# Designing a minibinder for a MaoC-like domain-containing protein

The target is a MaoC-like domain-containing protein from Actinomycetota.

Target sequence: MNLRNLNVGDELTLLQYRVRRSDLIMYAGASNDFNPIHYSDRVAQSVGLPGVIAHGMHTMGAAARIVTDHLDSNSFVSQYSTKFSQPLVVPDNNEGVIVTVQAKVTAKEPESIFIAIETTCAEQKVLSQTKLTVTFK

Starting binder sequence: MIEVKLDLRKLANISDKELRKAFEKALKKIDKLRASGDGDDDDSEEIITELFQYAFALFWDLPRR

Backbone model:
């Protein structure tokens, strides 16, 4: 897929990826975000969550792969924004959960494309109002 | 409802070396804040967002040559 050749209304190739508790442990180390709601069911439940949740920013980064997997040396993400909606609850098991990412081109300019991204797990939005801009060199 | 907005334009021309230095500096900042109890949750969130911005540029966004 060549991002420069996309037009308004075109859909990008669907992305699905798996999230397990071990992924959250790795991300905590990488981000230095050790809030215990990301690794302790007891603490997560004490603040009203069903259990351990993924970091919102891990979800934001992983979802961007629907676009970034197709970047080349002449393109880069210039802007990226989202709101965090439903928390992504990650069960204590080997299967984890599957996140589904969909994307559509919403606008095009001479040197940029604007992409709306929908990120869901179990048919619930975990990110909302997700917008990403690719700029071409 | 938390909103994150990243403007990555100013990172487009930063060298990998400078970007890695900025990432390491942000890690030291958050380590200091948490060790001292000096920052609140908002200060920590700003640094975590900064770390994400640098990590995104280093590892997901930019094909560095």
């Amino acid at each position: 897929m060549n991002l420069r050749n996309l037009n308004v209304g075109d859909e990008l190739t669907l992305l699905q990826y798996r999230v397990r508790r071990s992924d959250l442990i790795m991300y905590a180390g990488a981000s230095n975000d050790f809030n215990p709601i990301h690794y302790s069911d007891r603490v997560a439940q004490s603040v009203g969550l069903p259990g351990v949740i993924a970091h919102g920013m891990h979800t934001m980064g992983a979802a961007a792969r629907i676009v970034t997997d197709h970047l080349d040396s002449n393109s880069f993400v210039s802007q990226y924004s989202t709101k965090f909606s439903q928390p992504l609850v990650v069960p204590d098991n080997n299967e984890g959960v599957i996140v589904t990412v969909q994307a559509k081109v919403t606008a095009k300019e001479p040197e940029s494309i604007f992409i709306a991204i929908e990120t869901t797990c179990a048919e619930q939005k975990v990110l909302s109002q997700t917008k990403l801009t690719v700029t071409f060199k | 409802m938390i909103e994150v907005k990243l403007d990555l334009r100013k990172l487009a021309n930063i060298s990998d070396k400078e970007l890695r230095k900025a990432f390491e500096k942000a890690l030291k900042k958050i380590d200091k804040l948490r060790a001292s109890g000096d920052g609140d949750d908002d200060d920590s969130e700003e640094i975590i967002t900064e770390l994400f911005q640098y990590a995104f540029a280093l590892f997901w966004d930019l094909p560095r040559r």

All structures and binding effects described here were computed, and none was measured.

## The binder's ends and first helix

The first variant changed P to E at position 63 of the binder, and predicted affinity was lower. P63, in the C-terminal loop, had rested against target D72, but the variant could not be placed reliably on the target. A glutamate near that aspartate might be repelled, and losing proline's rigid ring might also loosen the loop. The starting design remained the parent, the design on which each new variant was built.

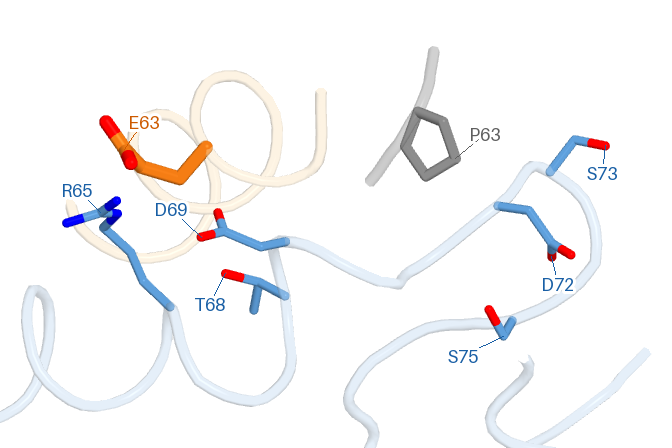
P to E at position 63, laid onto the parent's pose near target T68, D69 and D72, with the old side chain gray, the new one orange and target residues blue. In every panel, a dashed line is a polar contact in that particular model; the text counts only contacts that most of the models share.

Changing F to A at position 23, in the binder's first helix, left predicted affinity about the same. The phenylalanine had only grazed target A30, and the alanine made no consistent contact. Binder F52 also lost contact with target M60. The large ring apparently contributed little in this parent, which was kept.

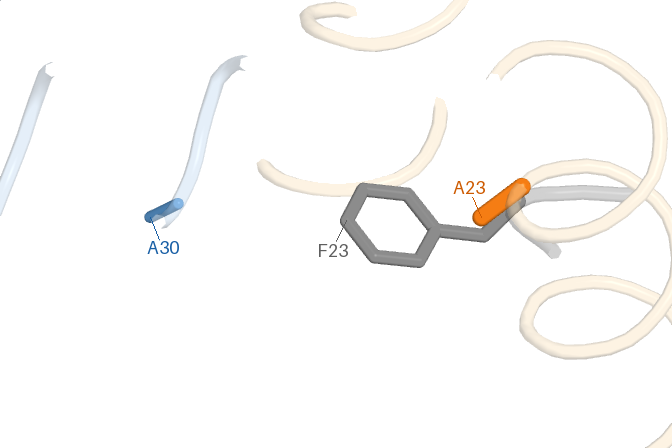
F to A at position 23, beside target A30.

Predicted affinity was higher with M to G at position 1 and A to H at position 12. Binder M1 had leaned on target K83, whereas glycine only brushed K83 and F84. H12 met target F76 as the alanine had, perhaps offering that ring a broader surface. Elsewhere, binder W60 gained contact with target H58, while binder E3 and F52 lost contact with target K83 and M60, respectively. Neither replacement could be credited alone, and both passed into the new parent.

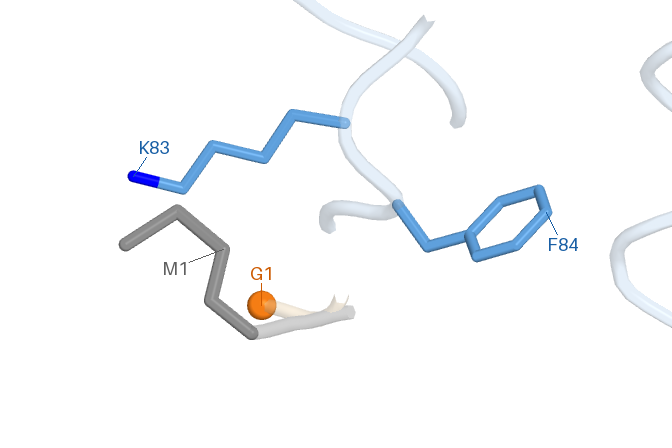
M to G at position 1, beside target K83 and F84.

## The paired strands and the helices beside them

Combining L to F at position 6 with D to F at position 7 made predicted affinity far lower, and no dependable binding arrangement emerged. Both positions lay in the binder's strand. L6 had hydrogen-bonded through its backbone to target Y80 and nestled against target M60 and Y80, while D7 had only skimmed target S78. A rigid ring at position 6 may have crowded the strand pairing, though the second phenylalanine could also have contributed.

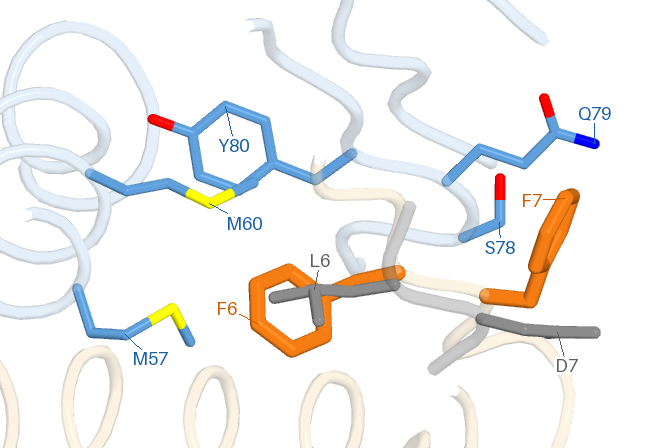
L to F at position 6 and D to F at position 7, near target M57, M60, S78, Q79 and Y80.

With D to P at position 61, just after the binder's second helix, predicted affinity was lower. The aspartate had made glancing contact with target L71, F76 and V77. Proline sat against target T68 instead, and the hydrogen bond from the backbone of binder W60 to T68 disappeared. Proline restricts the backbone, so it may have reshaped the end of the helix.

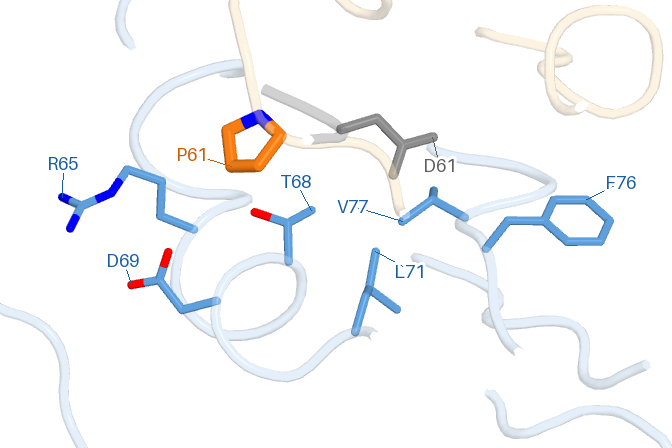
D to P at position 61, near target T68, L71, F76 and V77.

Replacing L with F at position 27 also gave lower predicted affinity. Both side chains reached from the binder's first helix to target N32, so the larger one found no new partner. Meanwhile, binder F56 lost contact with target V77, and binder P63 with target L71. The extra bulk may have shifted how the helices sat on the target.

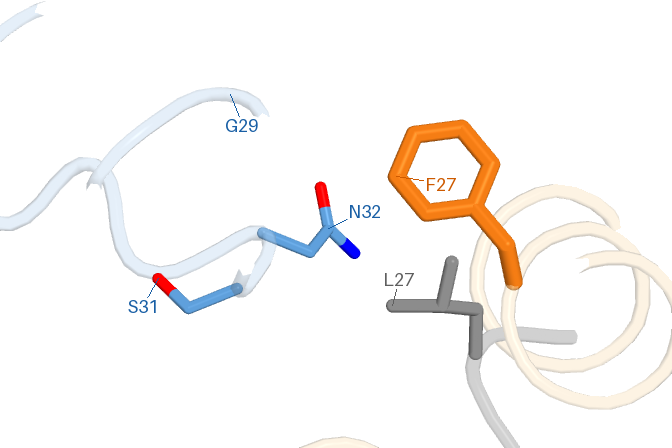
L to F at position 27, near target G29, S31 and N32.

The next variant paired D to E at position 7 with D to R at position 61, and its predicted affinity was lower. The longer E7 reached target Q79 and hydrogen-bonded to it, but R61 kept none of the aspartate's light contacts. Binder R9 lost its side-chain contact with target S78, and binder W60 drew away from target Y27 and H58. Those losses may have outweighed the new hydrogen bond, although the two replacements could not be separated.

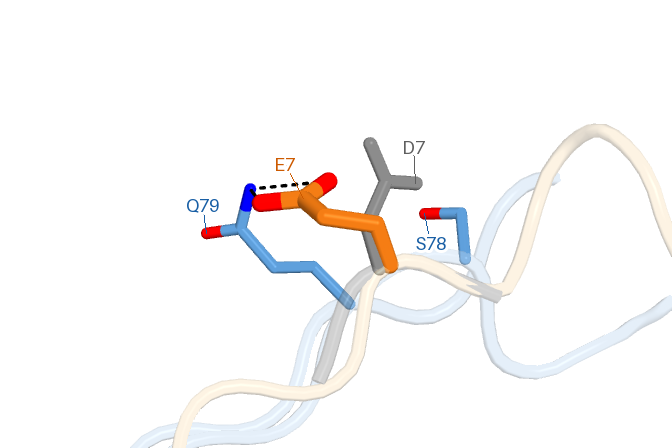
D to E at position 7, beside target S78 and Q79.

For L to K at position 8, predicted affinity was far lower. L8, just past the binder's strand, had covered target V77 and S78 and shared a backbone hydrogen bond with S78. The lysine variant had no trustworthy docked structure. Lysine can make the same backbone bond, so the likelier problem was a charged side chain in a spot suited to a nonpolar one.

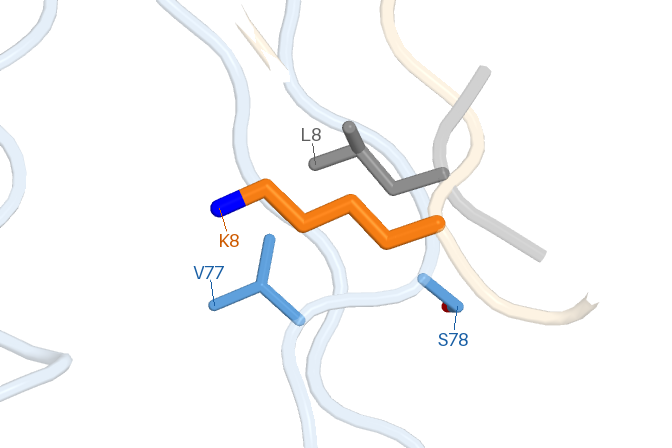
L to K at position 8, beside target V77 and S78.

One residue along, R to V at position 9 produced higher predicted affinity. Valine stayed against target S78, though without the backbone hydrogen bond that arginine had made there. Binder D7 gained a hydrogen bond to target Q79, and binder I2 lost its side-chain contact with target F84. A compact, branched residue may have steadied this loop and positioned D7 better. This variant became the parent.

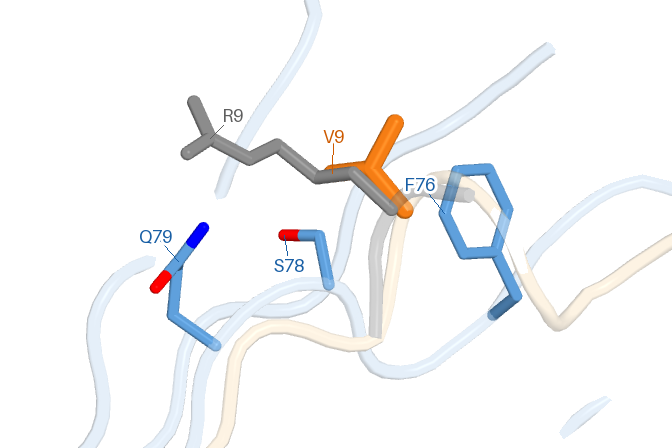
R to V at position 9, near target F76, S78 and Q79.

Predicted affinity was far lower after changing L to K at position 6. The leucine had fitted against target M60 and Y80, and with lysine the binder could not be positioned with any certainty. Burying a charge among those side chains would be costly. Taken with the earlier phenylalanine variant, this suggested a site sensitive to both polarity and shape.

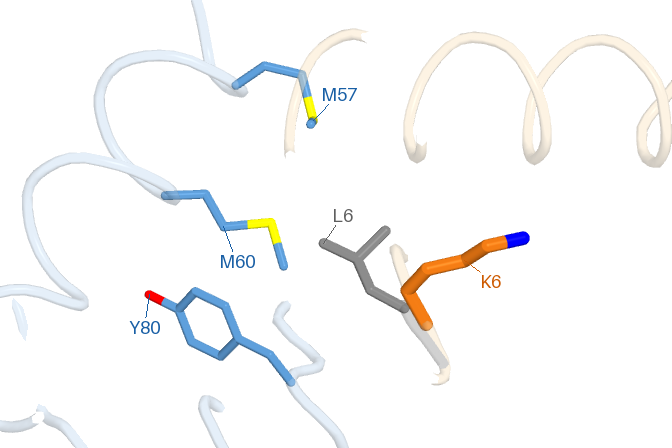
L to K at position 6, near target M57, M60 and Y80.

A variant carrying D to N at position 7 and L to M at position 51 had lower predicted affinity. D7 had hydrogen-bonded to target Q79, whereas the neutral asparagine merely grazed target S78. Position 51, in the binder's second helix, had no lasting target contact with either residue. The lost hydrogen bond was the visible explanation, but an effect of methionine on the binder's own fold remained possible.

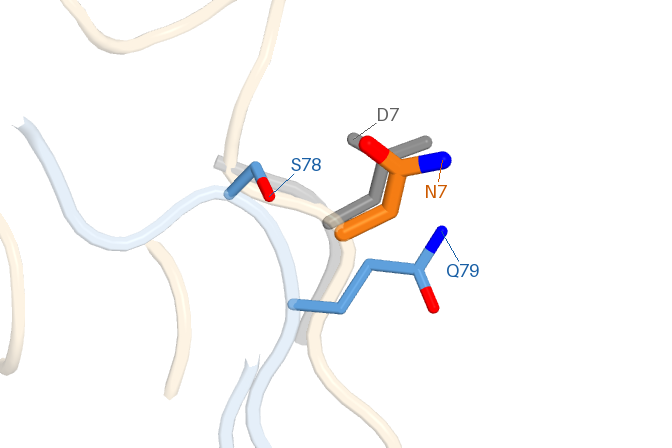
D to N at position 7, beside target S78 and Q79.

When L to F at position 6 was combined with F to G at position 23, predicted affinity was far lower and the bound arrangement was uncertain. In this parent, L6 still lay against target M60 and Y80, and F23 rested on target S31. Glycine could have weakened the first helix, so phenylalanine's role again was not isolated. Still, every variant that replaced L6 had fared much worse than its parent.

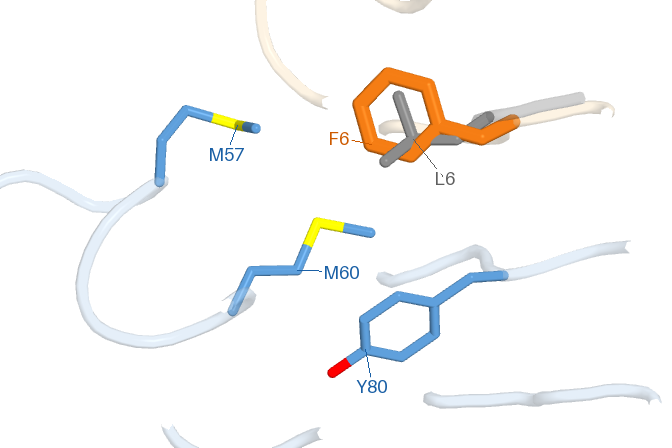
L to F at position 6, near target M57, M60 and Y80.

Shortening E to D at position 3 led to far lower predicted affinity. Both residues only brushed target T82 and K83, and binder V4 even gained contact with target M57, so the contacts did not explain the result. Aspartate is generally less suited to a strand than glutamate, which may have mattered here.

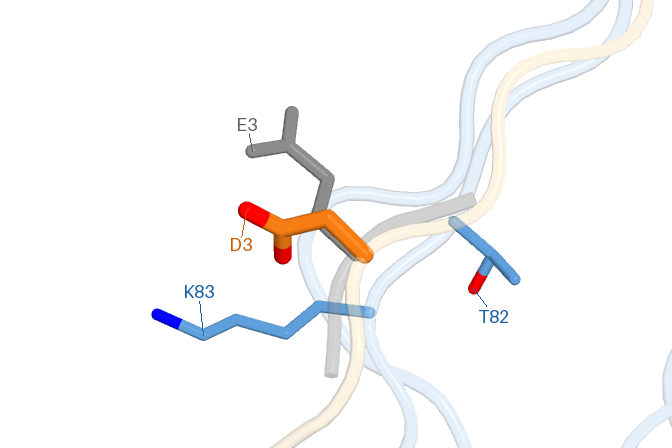
E to D at position 3, beside target T82 and K83.

## The second helix and the N-terminal loop

Changing A to E at position 55, in the binder's second helix, gave higher predicted affinity. Alanine had scarcely reached target Y27. Glutamate hydrogen-bonded to it and lay against both Y27 and target M57. Binder W60 also gained a hydrogen bond to Y27, while giving up contact with target R65 and its backbone bond to target T68. Glutamate probably suited the site because its carbon chain could cover nonpolar surface while its carboxylate met the tyrosine. The replacement was carried into the new parent.

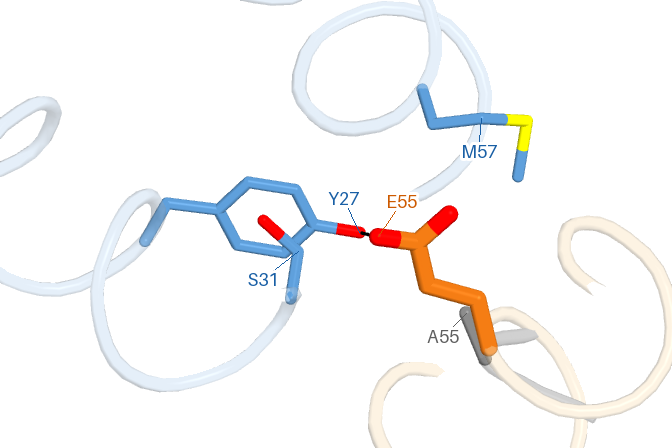
A to E at position 55, near target Y27, S31 and M57.

With K to A at position 21 and F to M at position 59, predicted affinity was lower. Position 21, in the binder's first helix, had no regular target contact before or after. F59 had sat against target A30, and methionine reached target Y27 as well. Binder W60 then lost its hydrogen bond and other contact with Y27, returning to target R65 and T68. Binder E55 lost contact with target M57, although binder I2 regained contact with target F84. Much of the arrangement that accompanied E55 had come undone.

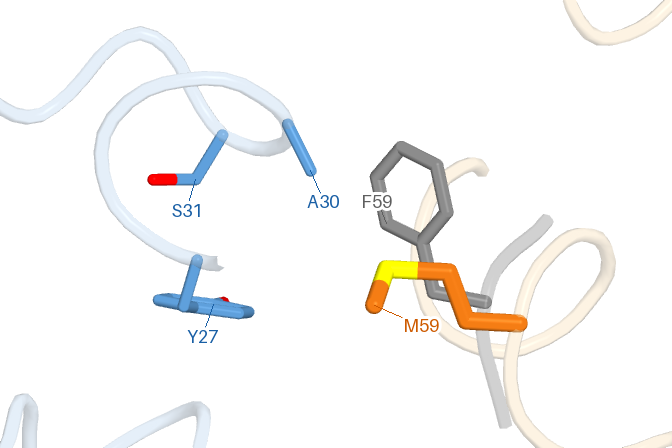
F to M at position 59, near target Y27, A30 and S31.

Predicted affinity was far lower for I to M at position 2 together with W to Y at position 60. M2 kept the backbone hydrogen bond to target F84 and added side-chain contact. W60 had hydrogen-bonded to target Y27 and spread across Y27, H58, G61 and A62, but tyrosine retained only G61. Binder F23 and E55 also lost contact with target S31 and M57, respectively. The smaller ring seemed unable to fill tryptophan's place, though this pair alone could not establish that.

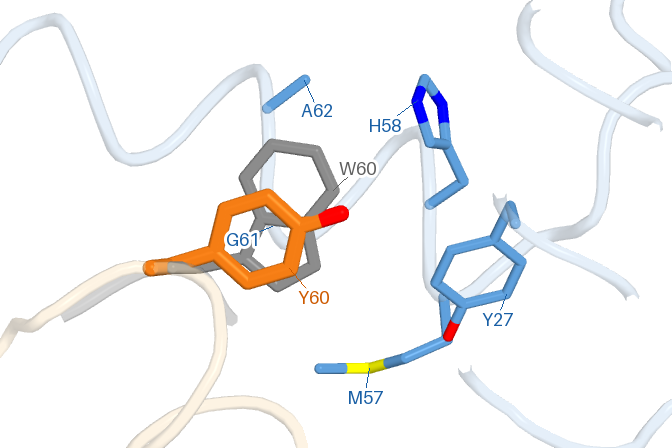
W to Y at position 60, near target Y27, M57, H58, G61 and A62.

Pairing K to A at position 21 with F to Y at position 52 left predicted affinity essentially unchanged. Position 21 again stayed clear of the target. Y52, in the second helix, lay against target M57 as phenylalanine had, and binder F56 lost contact with target V77. The added hydroxyl appeared to be tolerated without finding a partner, and the parent was kept.

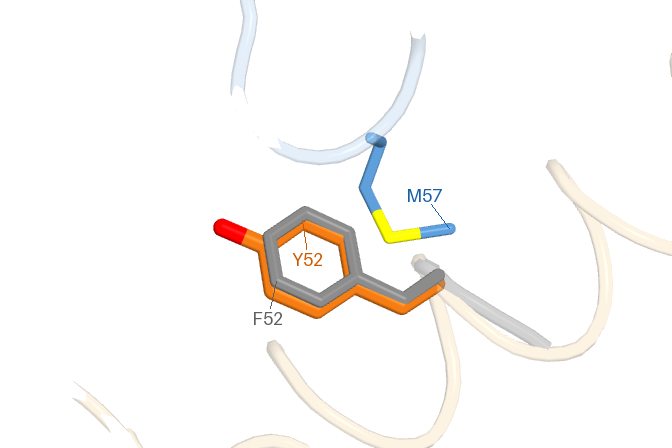
F to Y at position 52, beside target M57.

On its own, F to M at position 59 gave lower predicted affinity. Methionine again added target Y27 to the contact with A30. As before, binder W60 left Y27 for target R65 and T68, and binder E55 lost target M57. This replacement was therefore sufficient for the drop, without the change at position 21. The flexible methionine may have competed with W60 for the tyrosine.

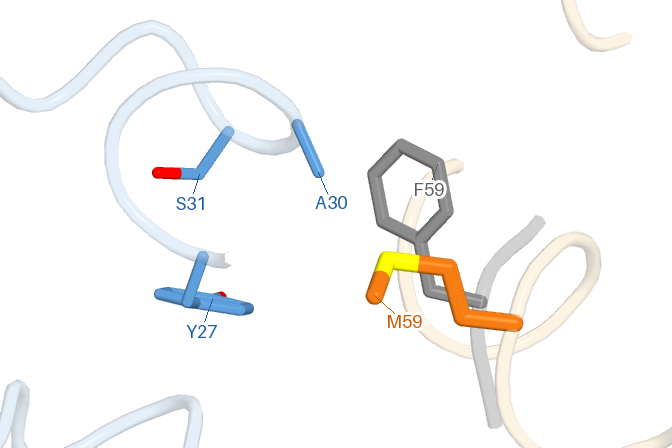
F to M at position 59 as a single replacement, near target Y27, A30 and S31.

Predicted affinity was about the same with only I to M at position 2. The backbone hydrogen bond to target F84 persisted, and methionine's added contact with that residue brought no clear benefit, so it was not kept. The result pointed to W to Y at position 60 as the likely cause of the earlier pair's large drop.

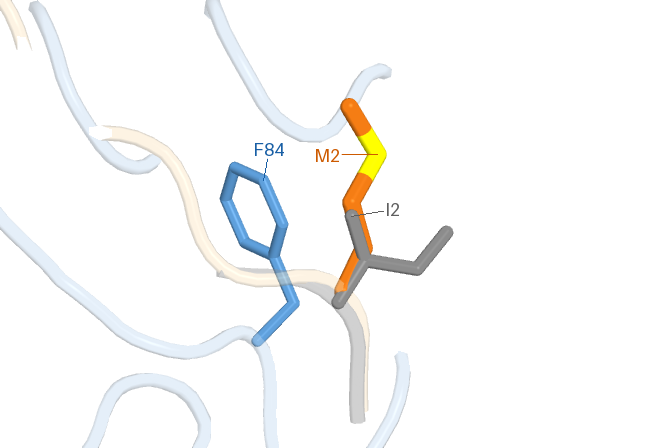
I to M at position 2, beside target F84.

## The whole interface

The best design carried M to G at position 1, R to V at position 9, A to H at position 12 and A to E at position 55. Its predicted affinity was far higher than that of the starting design, and its interface was modelled with confidence.

Final binder sequence: GIEVKLDLVKLHNISDKELRKAFEKALKKIDKLRASGDGDDDDSEEIITELFQYEFALFWDLPRR

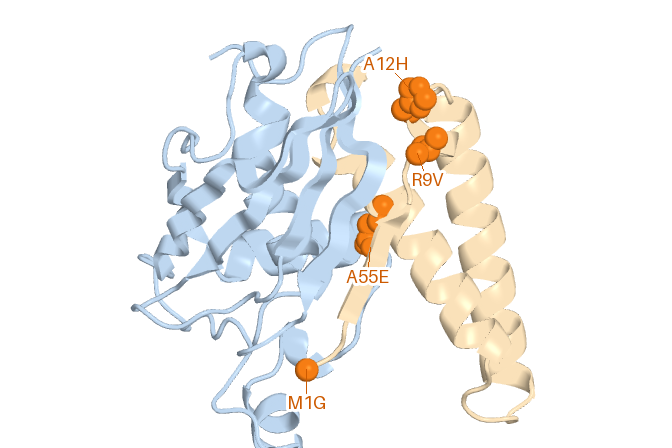
The final complex, with the target pale blue, the binder pale orange and side chains that differ from the start shown as orange spheres.

The predictions favored a binder that paired with the target's strand, through backbone hydrogen bonds from binder I2, V4, L6 and L8 to target F84, T82, Y80 and S78, respectively. Leucine was preferred at position 6, against target M60 and Y80, and at position 8, against target V77. The better designs also had glutamate at position 3, aspartate at position 7 facing target Q79, and valine at position 9.

On the binder's second helix, the predictions favored E55 and W60, both hydrogen-bonded to target Y27, with the broad tryptophan ring covering target H58, G61 and A62. Aromatic side chains completed this face: F52 or Y52 against target M57, F56 against target A64, V77 and Y80, and F59 against target A30.

The replacements to avoid, by these predictions, were lysine at position 6 or 8, aspartate at position 3, phenylalanine at position 27, methionine at position 59, proline at position 61 and glutamate at position 63. Phenylalanine at position 6 and tyrosine at position 60 were probably unfavorable too. Added contacts often brought no predicted gain, particularly when W60 lost its place beside target Y27.